Our target today is a DUF2695 domain-containing protein from Actinomycetes, and the stretch shown may be only one domain of it. DUF stands for "domain of unknown function", so we let the surface speak for itself.

Target sequence: MDRELIENEAEQILLESSHALLTPKPGECLVCYVDRQFAEFGCDNTHRFAMAYRDHAAPRATALLQRLSVLGACCCDCEMFMNAFHPASRLWTGGYWQPGSDGYDTWVDAEPPARMPPCAGVRRGSVQPCANWDAAR

The binder is a small protein that meets the target through two helices, which I call helix 1 and helix 2.

Starting binder sequence: MRFSEREREEGNRKKEKAIRVMIRRLRRGGRVSRPILDFIFALLEYMQRNGYPPATELLAELRAIQQ

Modelled complex:
Amino acid sequence: MDRELIENEAEQILLESSHALLTPKPGECLVCYVDRQFAEFGCDNTHRFAMAYRDHAAPRATALLQRLSVLGACCCDCEMFMNAFHPASRLWTGGYWQPGSDGYDTWVDAEPPARMPPCAGVRRGSVQPCANWDAAR
Amino acid sequence: MRFSEREREEGNRKKEKAIRVMIRRLRRGGRVSRPILDFIFALLEYMQRNGYPPATELLAELRAIQQ
């Protein structure tokens, strides 16, 4: 086995993973970026991904963490999804009555999407969510 | 959460293999680019906090090389 080929492949895997995972994609909004980072790396009880987004995609947003705190995401990236943002209402299913086979109506609970659609995009430098998210406050 | 436990484990094993290749390269005096080295440290620290057993040993090994 050629050692150089093995090493080059490993380096490419890590380089591609680093770029794909740590860098905001072109037009990707703050919330979509943190969502996909969270799925891969989880929460470390800090705002590391929100800060990484600011540093790479929105460097002028120096008050970002302060704004997130006002929205209820004061301490870590995971609070963004608990308190500050949820999937846009148009993406939910259910929340209606349907006829049952026995003649009684059955309530179908409202459910969030199992998987978010691709980021709908934001302007360069924005820290706003894309159209796929609503602010909870 | 958004990924099944199996998908997460498979992704971790792929990244672990690549990290081990880079550590072997470093041990024999080879070079690893700064962006990749920074990513390896960040990834190993996350995997350690989340209880992926190989991460502790790999992080200690990498720190010893980079002292």

Everything you hear about structures and outcomes is a structure prediction model's opinion of the interface; nobody has measured any of it at the bench.

Now the site. On the target, much of it is a helical stretch running from Arg3 to Ser18, where acidic Glu7 and Glu11 sit near greasy Ile6, Ile13 and Leu14. A second patch lies around Glu40, Phe41, Gly42 and Arg48. In the starting model, helix 1 of the binder lays Ala18, Val21, Met22 and Arg25 along the first stretch. Helix 2 brings Ile36, Phe39 and Ile40 to the region around Leu14, and Tyr46 to the patch around Phe41.

In each round, one or two residues of the binder change, and the result is compared with the best design so far, which I call the reference. Before I give each outcome, take a guess.

## Round 1: arginine 49 to asparagine

The swap is arginine 49 to asparagine, on helix 2. With it, the binder is predicted to bind the target as before, so the reference stays as it is. The old Arg49 sits close to the target's Arg48, positive beside positive. The new Asn49 has no lasting contact with the target. Perhaps little is lost because the arginine has no favorable contact here to give up.

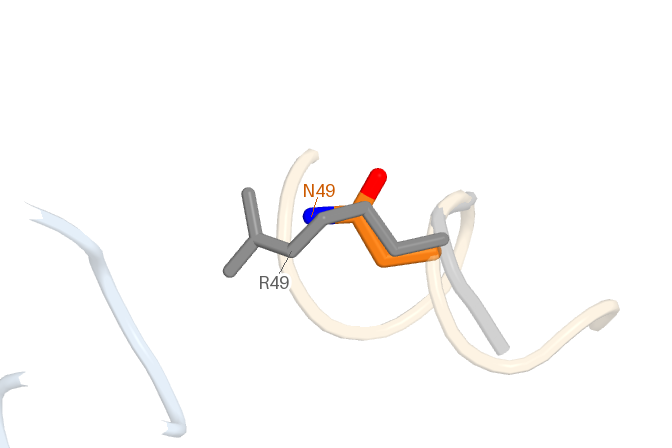
Arginine 49 to asparagine, with the old side chain in gray and the new one in orange; the target is blue, but none of its residues is close enough to be drawn. Only one of the repeated predictions is pictured each time, with dashes for its possible hydrogen bonds; the text counts only contacts that most of the models share.

## Round 2: valine 21 to isoleucine

Here the swap is valine 21 to isoleucine, in helix 1. Following it, the target is expected to be bound as well as by the reference, which we keep. Val21 rests against the target's Ile6, Glu7 and Ala10, and Ile21 touches exactly the same residues. One greasy side chain replaces another slightly larger one, and the extra bulk appears to find nothing new to hold.

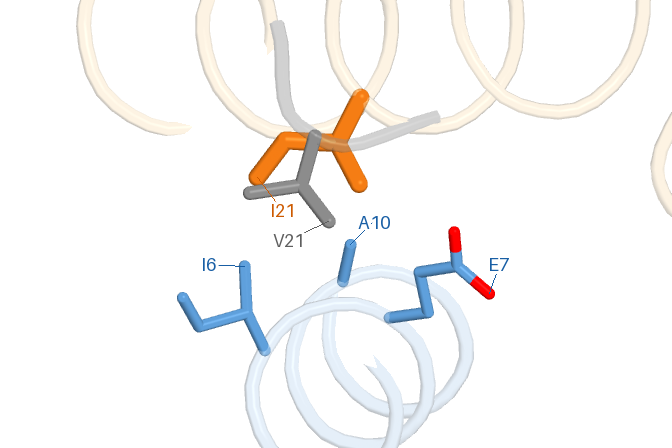
Valine 21 to isoleucine, beside the target's Ile6, Glu7 and Ala10.

## Round 3: isoleucine 36 to tyrosine

Now helix 2, with isoleucine 36 to tyrosine. This mutant should bind the target less avidly than the reference, according to the model, so it is set aside. The old Ile36 nestles against the target's Glu11, Leu14 and Leu15. For the tyrosine version the model settles on no placement it trusts, so we have no new contacts to compare. A plausible reading is that a larger ring with a polar hydroxyl suits this largely greasy spot poorly.

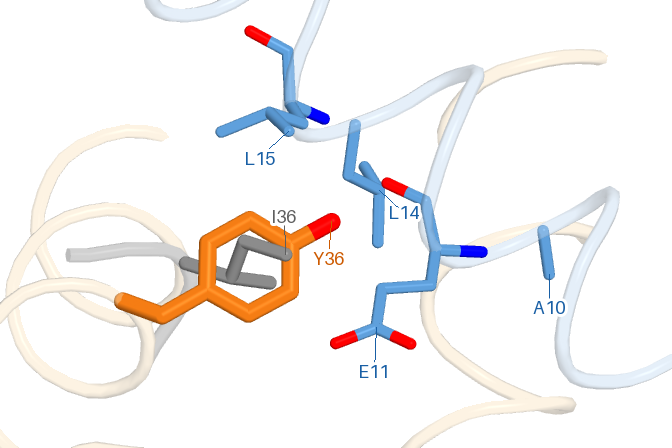
Isoleucine 36 to tyrosine, laid onto the earlier design's pose, with the target's Ala10, Glu11, Leu14 and Leu15.

## Round 4: arginine 25 to tyrosine

Back to helix 1, for arginine 25 to tyrosine. Following this swap, the binder is predicted to hold the target far less tightly, and the reference is unchanged. Arg25 forms salt bridges with the target's Glu7 and Glu11 and also lies against Glu7. Again the model gives no trustworthy placement for the variant. Tyrosine carries no positive charge to answer the two glutamates, which probably matters.

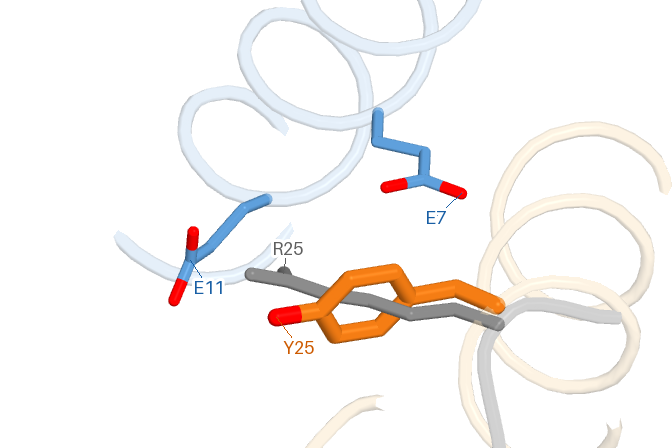
Arginine 25 to tyrosine, laid onto the earlier design's pose, near the target's Glu7 and Glu11.

## Round 5: arginine 25 to asparagine

Same position, different side chain: arginine 25 to asparagine. With this swap, the binder is predicted to bind the target much less readily, so it is not carried forward. The salt bridges to the target's Glu7 and Glu11 are once more what is at stake, and once more the variant has no reliable pose. Asparagine is polar but neutral. Set beside the tyrosine result, this suggests that polarity alone does not replace the positive charge.

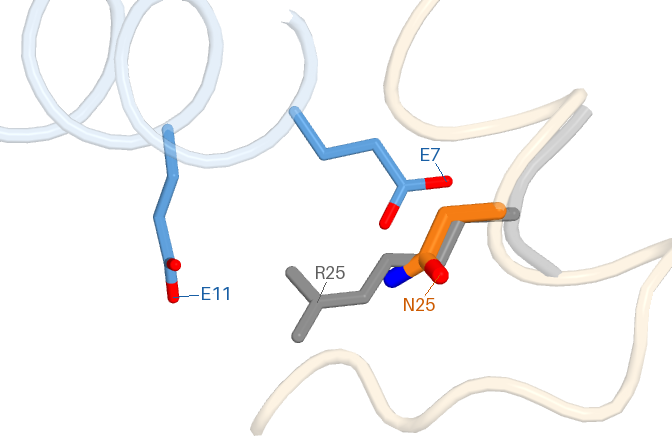
Arginine 25 to asparagine, laid onto the earlier design's pose, near the target's Glu7 and Glu11.

## Round 6: lysine 15 to histidine

Still on helix 1, the swap is lysine 15 to histidine. Following it, the target is predicted to be bound better than by the reference, and this design becomes the new reference. Lys15 makes a salt bridge with the target's Glu40. His15 gives that up and turns to the target's Ser17, which it touches and hydrogen-bonds. Elsewhere, the binder's Arg49 picks up a hydrogen bond to the backbone of the target's Phe41. Histidine's polar ring can offer both contact and a hydrogen bond to a serine, which may explain the gain.

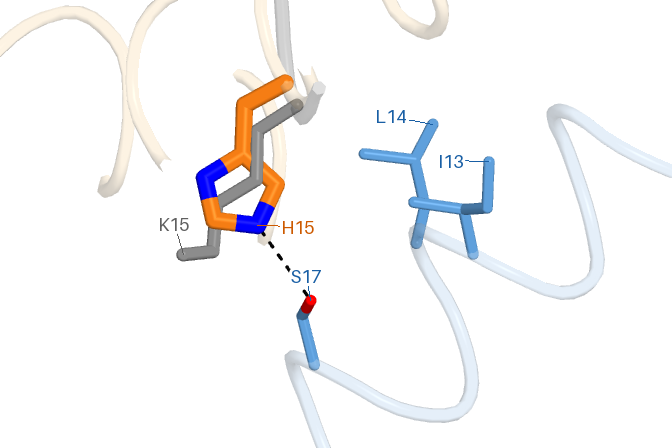
Lysine 15 to histidine, with the target's Ile13, Leu14 and Ser17.

## Round 7: arginine 25 to lysine, tyrosine 46 to arginine

Two swaps arrive together: arginine 25 to lysine on helix 1, and tyrosine 46 to arginine on helix 2. The double mutant should bind the target more avidly than the reference, by the model's estimate, and it takes over as the reference. Lys25 still lies against the target's Glu7, though the modelled salt bridges to Glu7 and Glu11 are gone. At position 46, tyrosine's hydrogen bond to the target's Glu40 gives way to a salt bridge from arginine, and contact with Phe41 remains. Opposite charges meeting at Glu40 may help, but the two swaps cannot be separated here.

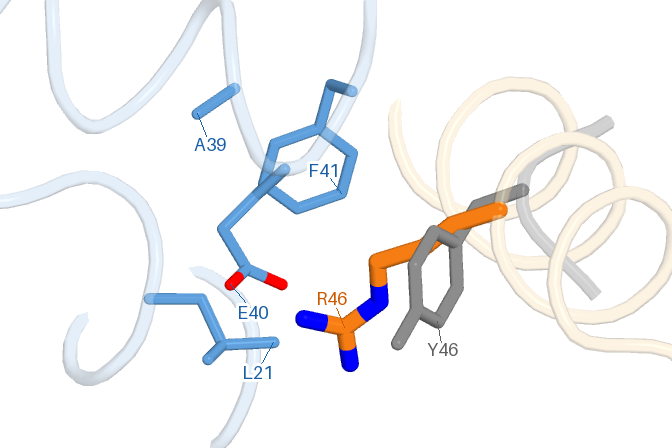
Tyrosine 46 to arginine, with the target's Leu21, Ala39, Glu40 and Phe41.

## Round 8: phenylalanine 39 to tyrosine, leucine 43 to phenylalanine

Both swaps are on helix 2: phenylalanine 39 to tyrosine and leucine 43 to phenylalanine. Following them, this binder is predicted to bind the target less tightly, and the reference stands. Tyr39 keeps the neighbors Phe39 had, the target's Leu14, Ser17, Ser18 and Leu21. Leu43 only grazes Leu14 and Leu21, and Phe43 has no lasting contact. Further off, the binder's Arg49 loses a hydrogen bond to the backbone of Glu40, while Lys25 gains a salt bridge with Glu11. These mixed shifts do not tell us which swap does the harm.

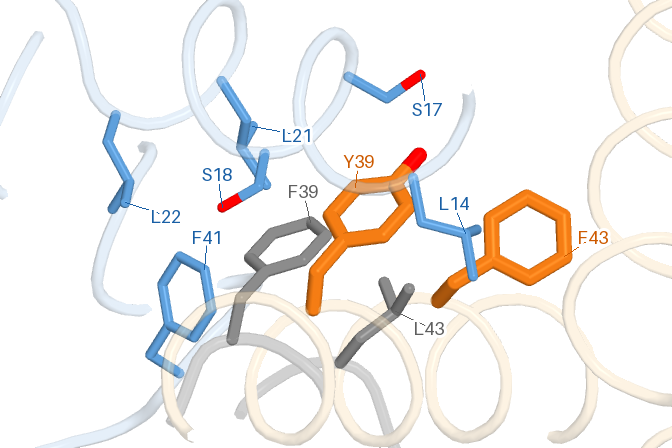
Phenylalanine 39 to tyrosine and leucine 43 to phenylalanine, with the target's Leu14, Ser17, Ser18, Leu21, Leu22 and Phe41.

## Round 9: phenylalanine 39 to leucine

Position 39 again, now alone: phenylalanine 39 to leucine. With this swap, the binder is predicted to bind the target less readily, and we keep the reference. Leu39 still meets the target's Leu14 and Ser18 but no longer reaches Ser17 or Leu21. The binder's Leu43 does pick up Leu21, yet that does not seem to make up the difference. Leucine is greasy but smaller than phenylalanine and has no ring, so lost contact area is a likely cause.

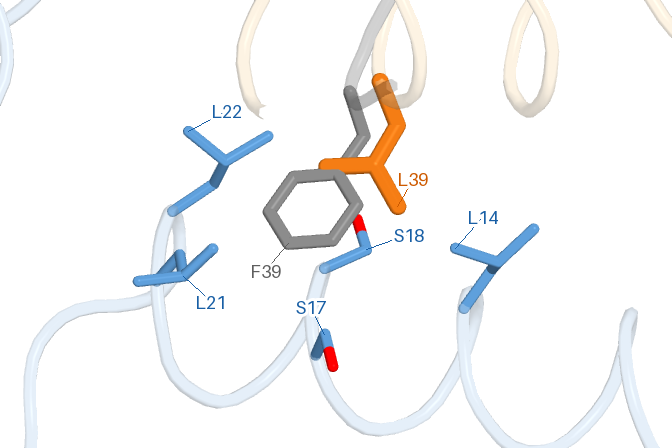
Phenylalanine 39 to leucine, with the target's Leu14, Ser17, Ser18, Leu21 and Leu22.

## Round 10: histidine 15 to glutamine, alanine 18 to leucine

On helix 1 we have histidine 15 to glutamine and alanine 18 to leucine. Following this pair, the target is expected to be bound worse than by the reference, which stays put. Gln15 loses both the touch and the hydrogen bond that His15 has with the target's Ser17. Leu18 meets the same Ala10, Ile13 and Leu14 as Ala18 did. The lost Ser17 contact is one candidate for the drop, but crowding from the larger leucine could contribute too.

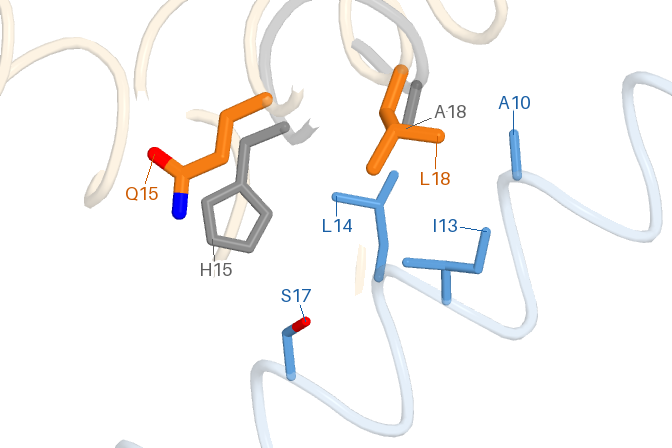
Histidine 15 to glutamine and alanine 18 to leucine, with the target's Ala10, Ile13, Leu14 and Ser17.

## Round 11: alanine 18 to arginine, alanine 42 to phenylalanine

One swap per helix: alanine 18 to arginine and alanine 42 to phenylalanine. This mutant should bind the target less avidly than the reference, in the model's view, so it goes no further. Arg18 touches the same target residues as Ala18. Phe42 reaches much more than Ala42 did, adding Leu21, Leu22, Arg48 and Phe49 to Phe41. Meanwhile the binder's His15 loses its hold on Ser17. More contact at one position clearly does not guarantee a better prediction, and the fault cannot be pinned on either swap.

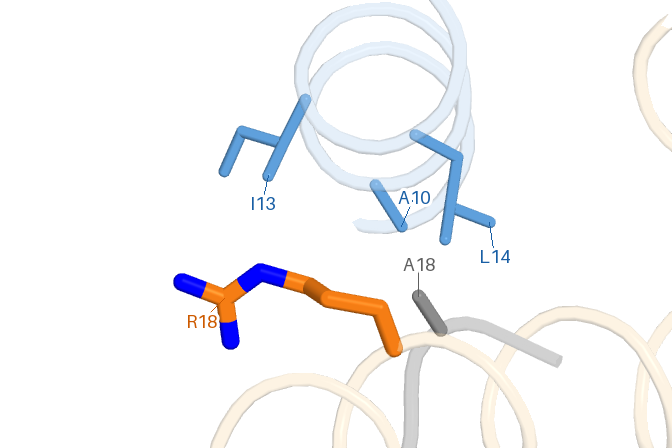
Alanine 18 to arginine, with the target's Ala10, Ile13 and Leu14.

## Round 12: alanine 42 to methionine

Here is position 42 on its own, alanine 42 to methionine. Following this swap, the binder is predicted to bind the target more tightly, and it becomes the new reference. Ala42 touches only the target's Phe41, while Met42 reaches Leu22 as well. On helix 1, Lys25 now forms a salt bridge with Glu11. Methionine is long and greasy, so added hydrophobic contact is a reasonable explanation.

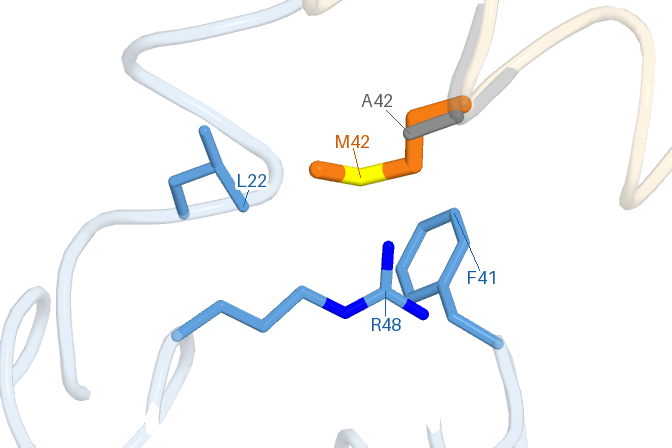
Alanine 42 to methionine, with the target's Leu22, Phe41 and Arg48.

## Round 13: isoleucine 36 to lysine, leucine 43 to arginine

Helix 2 takes two charged residues: isoleucine 36 to lysine and leucine 43 to arginine. With both in place, the binder is predicted to bind the target far less readily, and the reference holds. Lys36 keeps contact with the target's Glu11 but loses Leu14. Arg43 gains a salt bridge with Glu40, where Leu43 had only a fleeting touch on Leu14 and Leu21. Putting charge where greasy side chains sat near Leu14 may be costly, though the pair leaves each swap's share unknown.

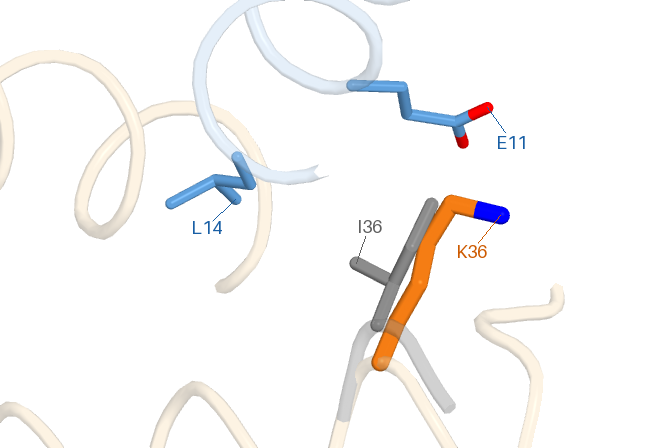
Isoleucine 36 to lysine, with the target's Glu11 and Leu14.

## Round 14: methionine 22 to glutamine

On helix 1, the swap is methionine 22 to glutamine. Following it, the target is expected to be bound about as well as by the reference, so nothing is carried forward. Met22 lies against the target's Glu7 and Glu11. Gln22 instead makes a hydrogen bond to the backbone of Glu7, while the neighboring Lys25 loses its salt bridge with Glu11. One polar contact arrives as another leaves, which may be why the prediction barely moves.

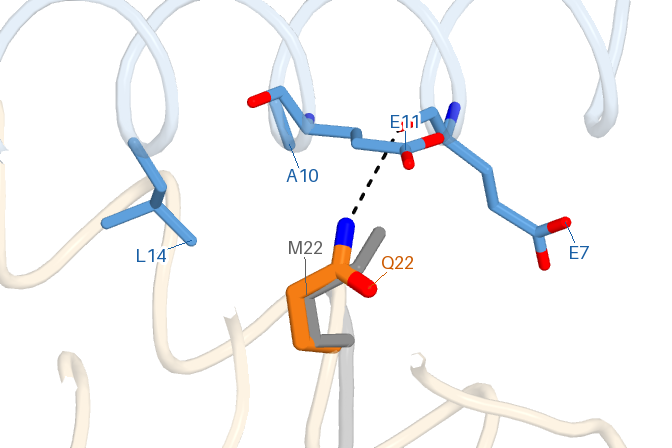
Methionine 22 to glutamine, with the target's Glu7, Ala10, Glu11 and Leu14.

## Round 15: arginine 28 to lysine, phenylalanine 39 to tryptophan

This pair is arginine 28 to lysine on helix 1 and phenylalanine 39 to tryptophan on helix 2. The mutant should bind the target more avidly than the reference, the model suggests, and it becomes the new reference. Lys28 gives up Arg28's salt bridge with the target's Glu7 and still sits near the like-charged Arg3. Trp39 keeps all of Phe39's neighbors, adds Leu22 and Phe41, and hydrogen-bonds both Ser17 and the backbone of Leu14. The larger aromatic side chain looks like the likelier source of the gain, but the swaps are not tested apart.

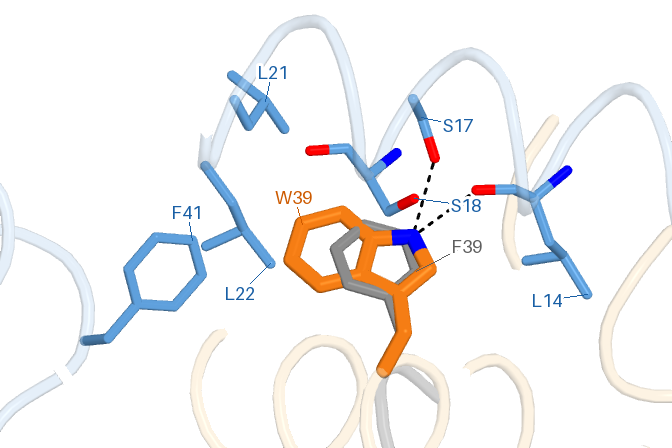
Phenylalanine 39 to tryptophan, with the target's Leu14, Ser17, Ser18, Leu21, Leu22 and Phe41.

## Round 16: arginine 31 to alanine, methionine 42 to lysine

The swaps are arginine 31 to alanine, in the loop between the helices, and methionine 42 to lysine. Following them, this binder is predicted to bind the target much less tightly, and the reference remains. Arg31 only grazes the target's Glu11, and Ala31 has no lasting contact. Met42 rests on Phe41 and Phe49, whereas Lys42 makes only glancing contact with Phe41 and Arg48. Arg49 also loses its hydrogen bond to the backbone of Phe41. A positive charge near Arg48, in place of a greasy side chain, may well hurt, though the loop swap could share the blame.

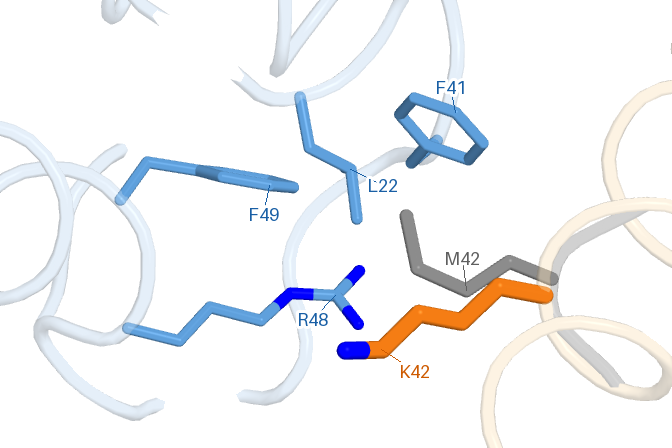
Methionine 42 to lysine, with the target's Leu22, Phe41, Arg48 and Phe49.

## Round 17: methionine 22 to glutamine, arginine 46 to tyrosine

The swaps are methionine 22 to glutamine, seen before, and arginine 46 to tyrosine, which restores the starting residue. With both, the binder is predicted to bind the target less readily, so the reference is kept. Gln22 hydrogen-bonds the backbone of the target's Glu7 and touches Leu14. Tyr46 still meets Glu40 and Phe41, but a hydrogen bond to Glu40 replaces arginine's salt bridge. Since the glutamine swap alone made little difference in an earlier reference, the lost charge pairing at 46 is the likelier cause, though not a proven one.

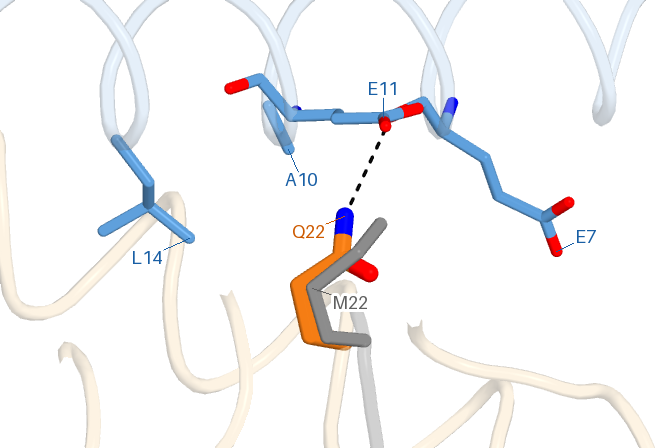
Methionine 22 to glutamine, with the target's Glu7, Ala10, Glu11 and Leu14.

## Where the design ends up

The best design overall is the reference set in round 15, with His15, Lys25, Lys28, Trp39, Met42 and Arg46 in place of the starting residues. It is predicted to bind far better than the starting binder, and the model is confident of its interface.

Final binder sequence: MRFSEREREEGNRKHEKAIRVMIRKLRKGGRVSRPILDWIFMLLERMQRNGYPPATELLAELRAIQQ

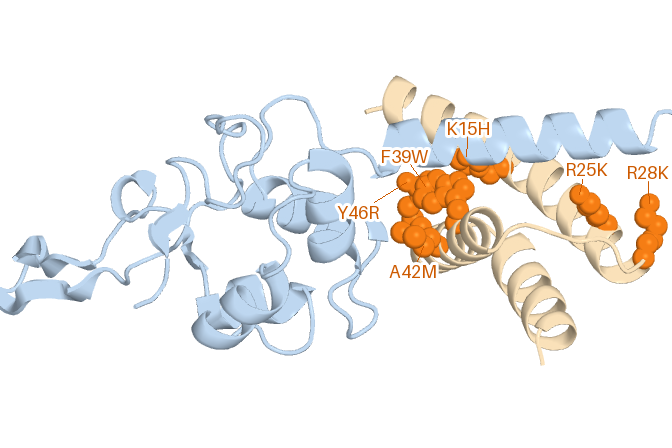
The whole final complex, with the target in pale blue, the binder in pale orange, and the side chains that differ from the start as orange spheres.

## What this target wants from a binder

The predictions favor a greasy center with well-placed charge around it. At position 39 on helix 2, they favor a large aromatic side chain against the target's Leu14, Leu21 and Leu22: leucine does worse alone, tyrosine does worse in a pair, and tryptophan does better in a pair. At 36, keep isoleucine against Leu14; tyrosine fails alone, and lysine fails alongside another swap. At 42, methionine is favored near Phe41, while phenylalanine and lysine both appear in losing pairs.

Around that center, charge should answer charge. Position 25 on helix 1 needs a positive side chain facing Glu7 and Glu11: neutral tyrosine and asparagine are both strongly disfavored, and lysine is accepted in a winning pair. At 46, arginine facing Glu40 looks better than tyrosine, though both comparisons include a second swap. At 15, histidine beside Ser17 is favored over lysine, and probably over glutamine.

Some positions are forgiving. Valine or isoleucine serves at 21, and methionine or glutamine at 22. Position 49 tolerated asparagine at the start, but its arginine later gains backbone hydrogen bonds, so that freedom may not last. Small alanine at 18 is the safe choice, since both larger replacements sit in losing pairs.

What to avoid, then, is a neutral side chain at 25, a charged one at 36 or 42, and the assumption that more contact always means a better binder. All of this is what the model favors, and whether any of these designs truly binds is still an open question.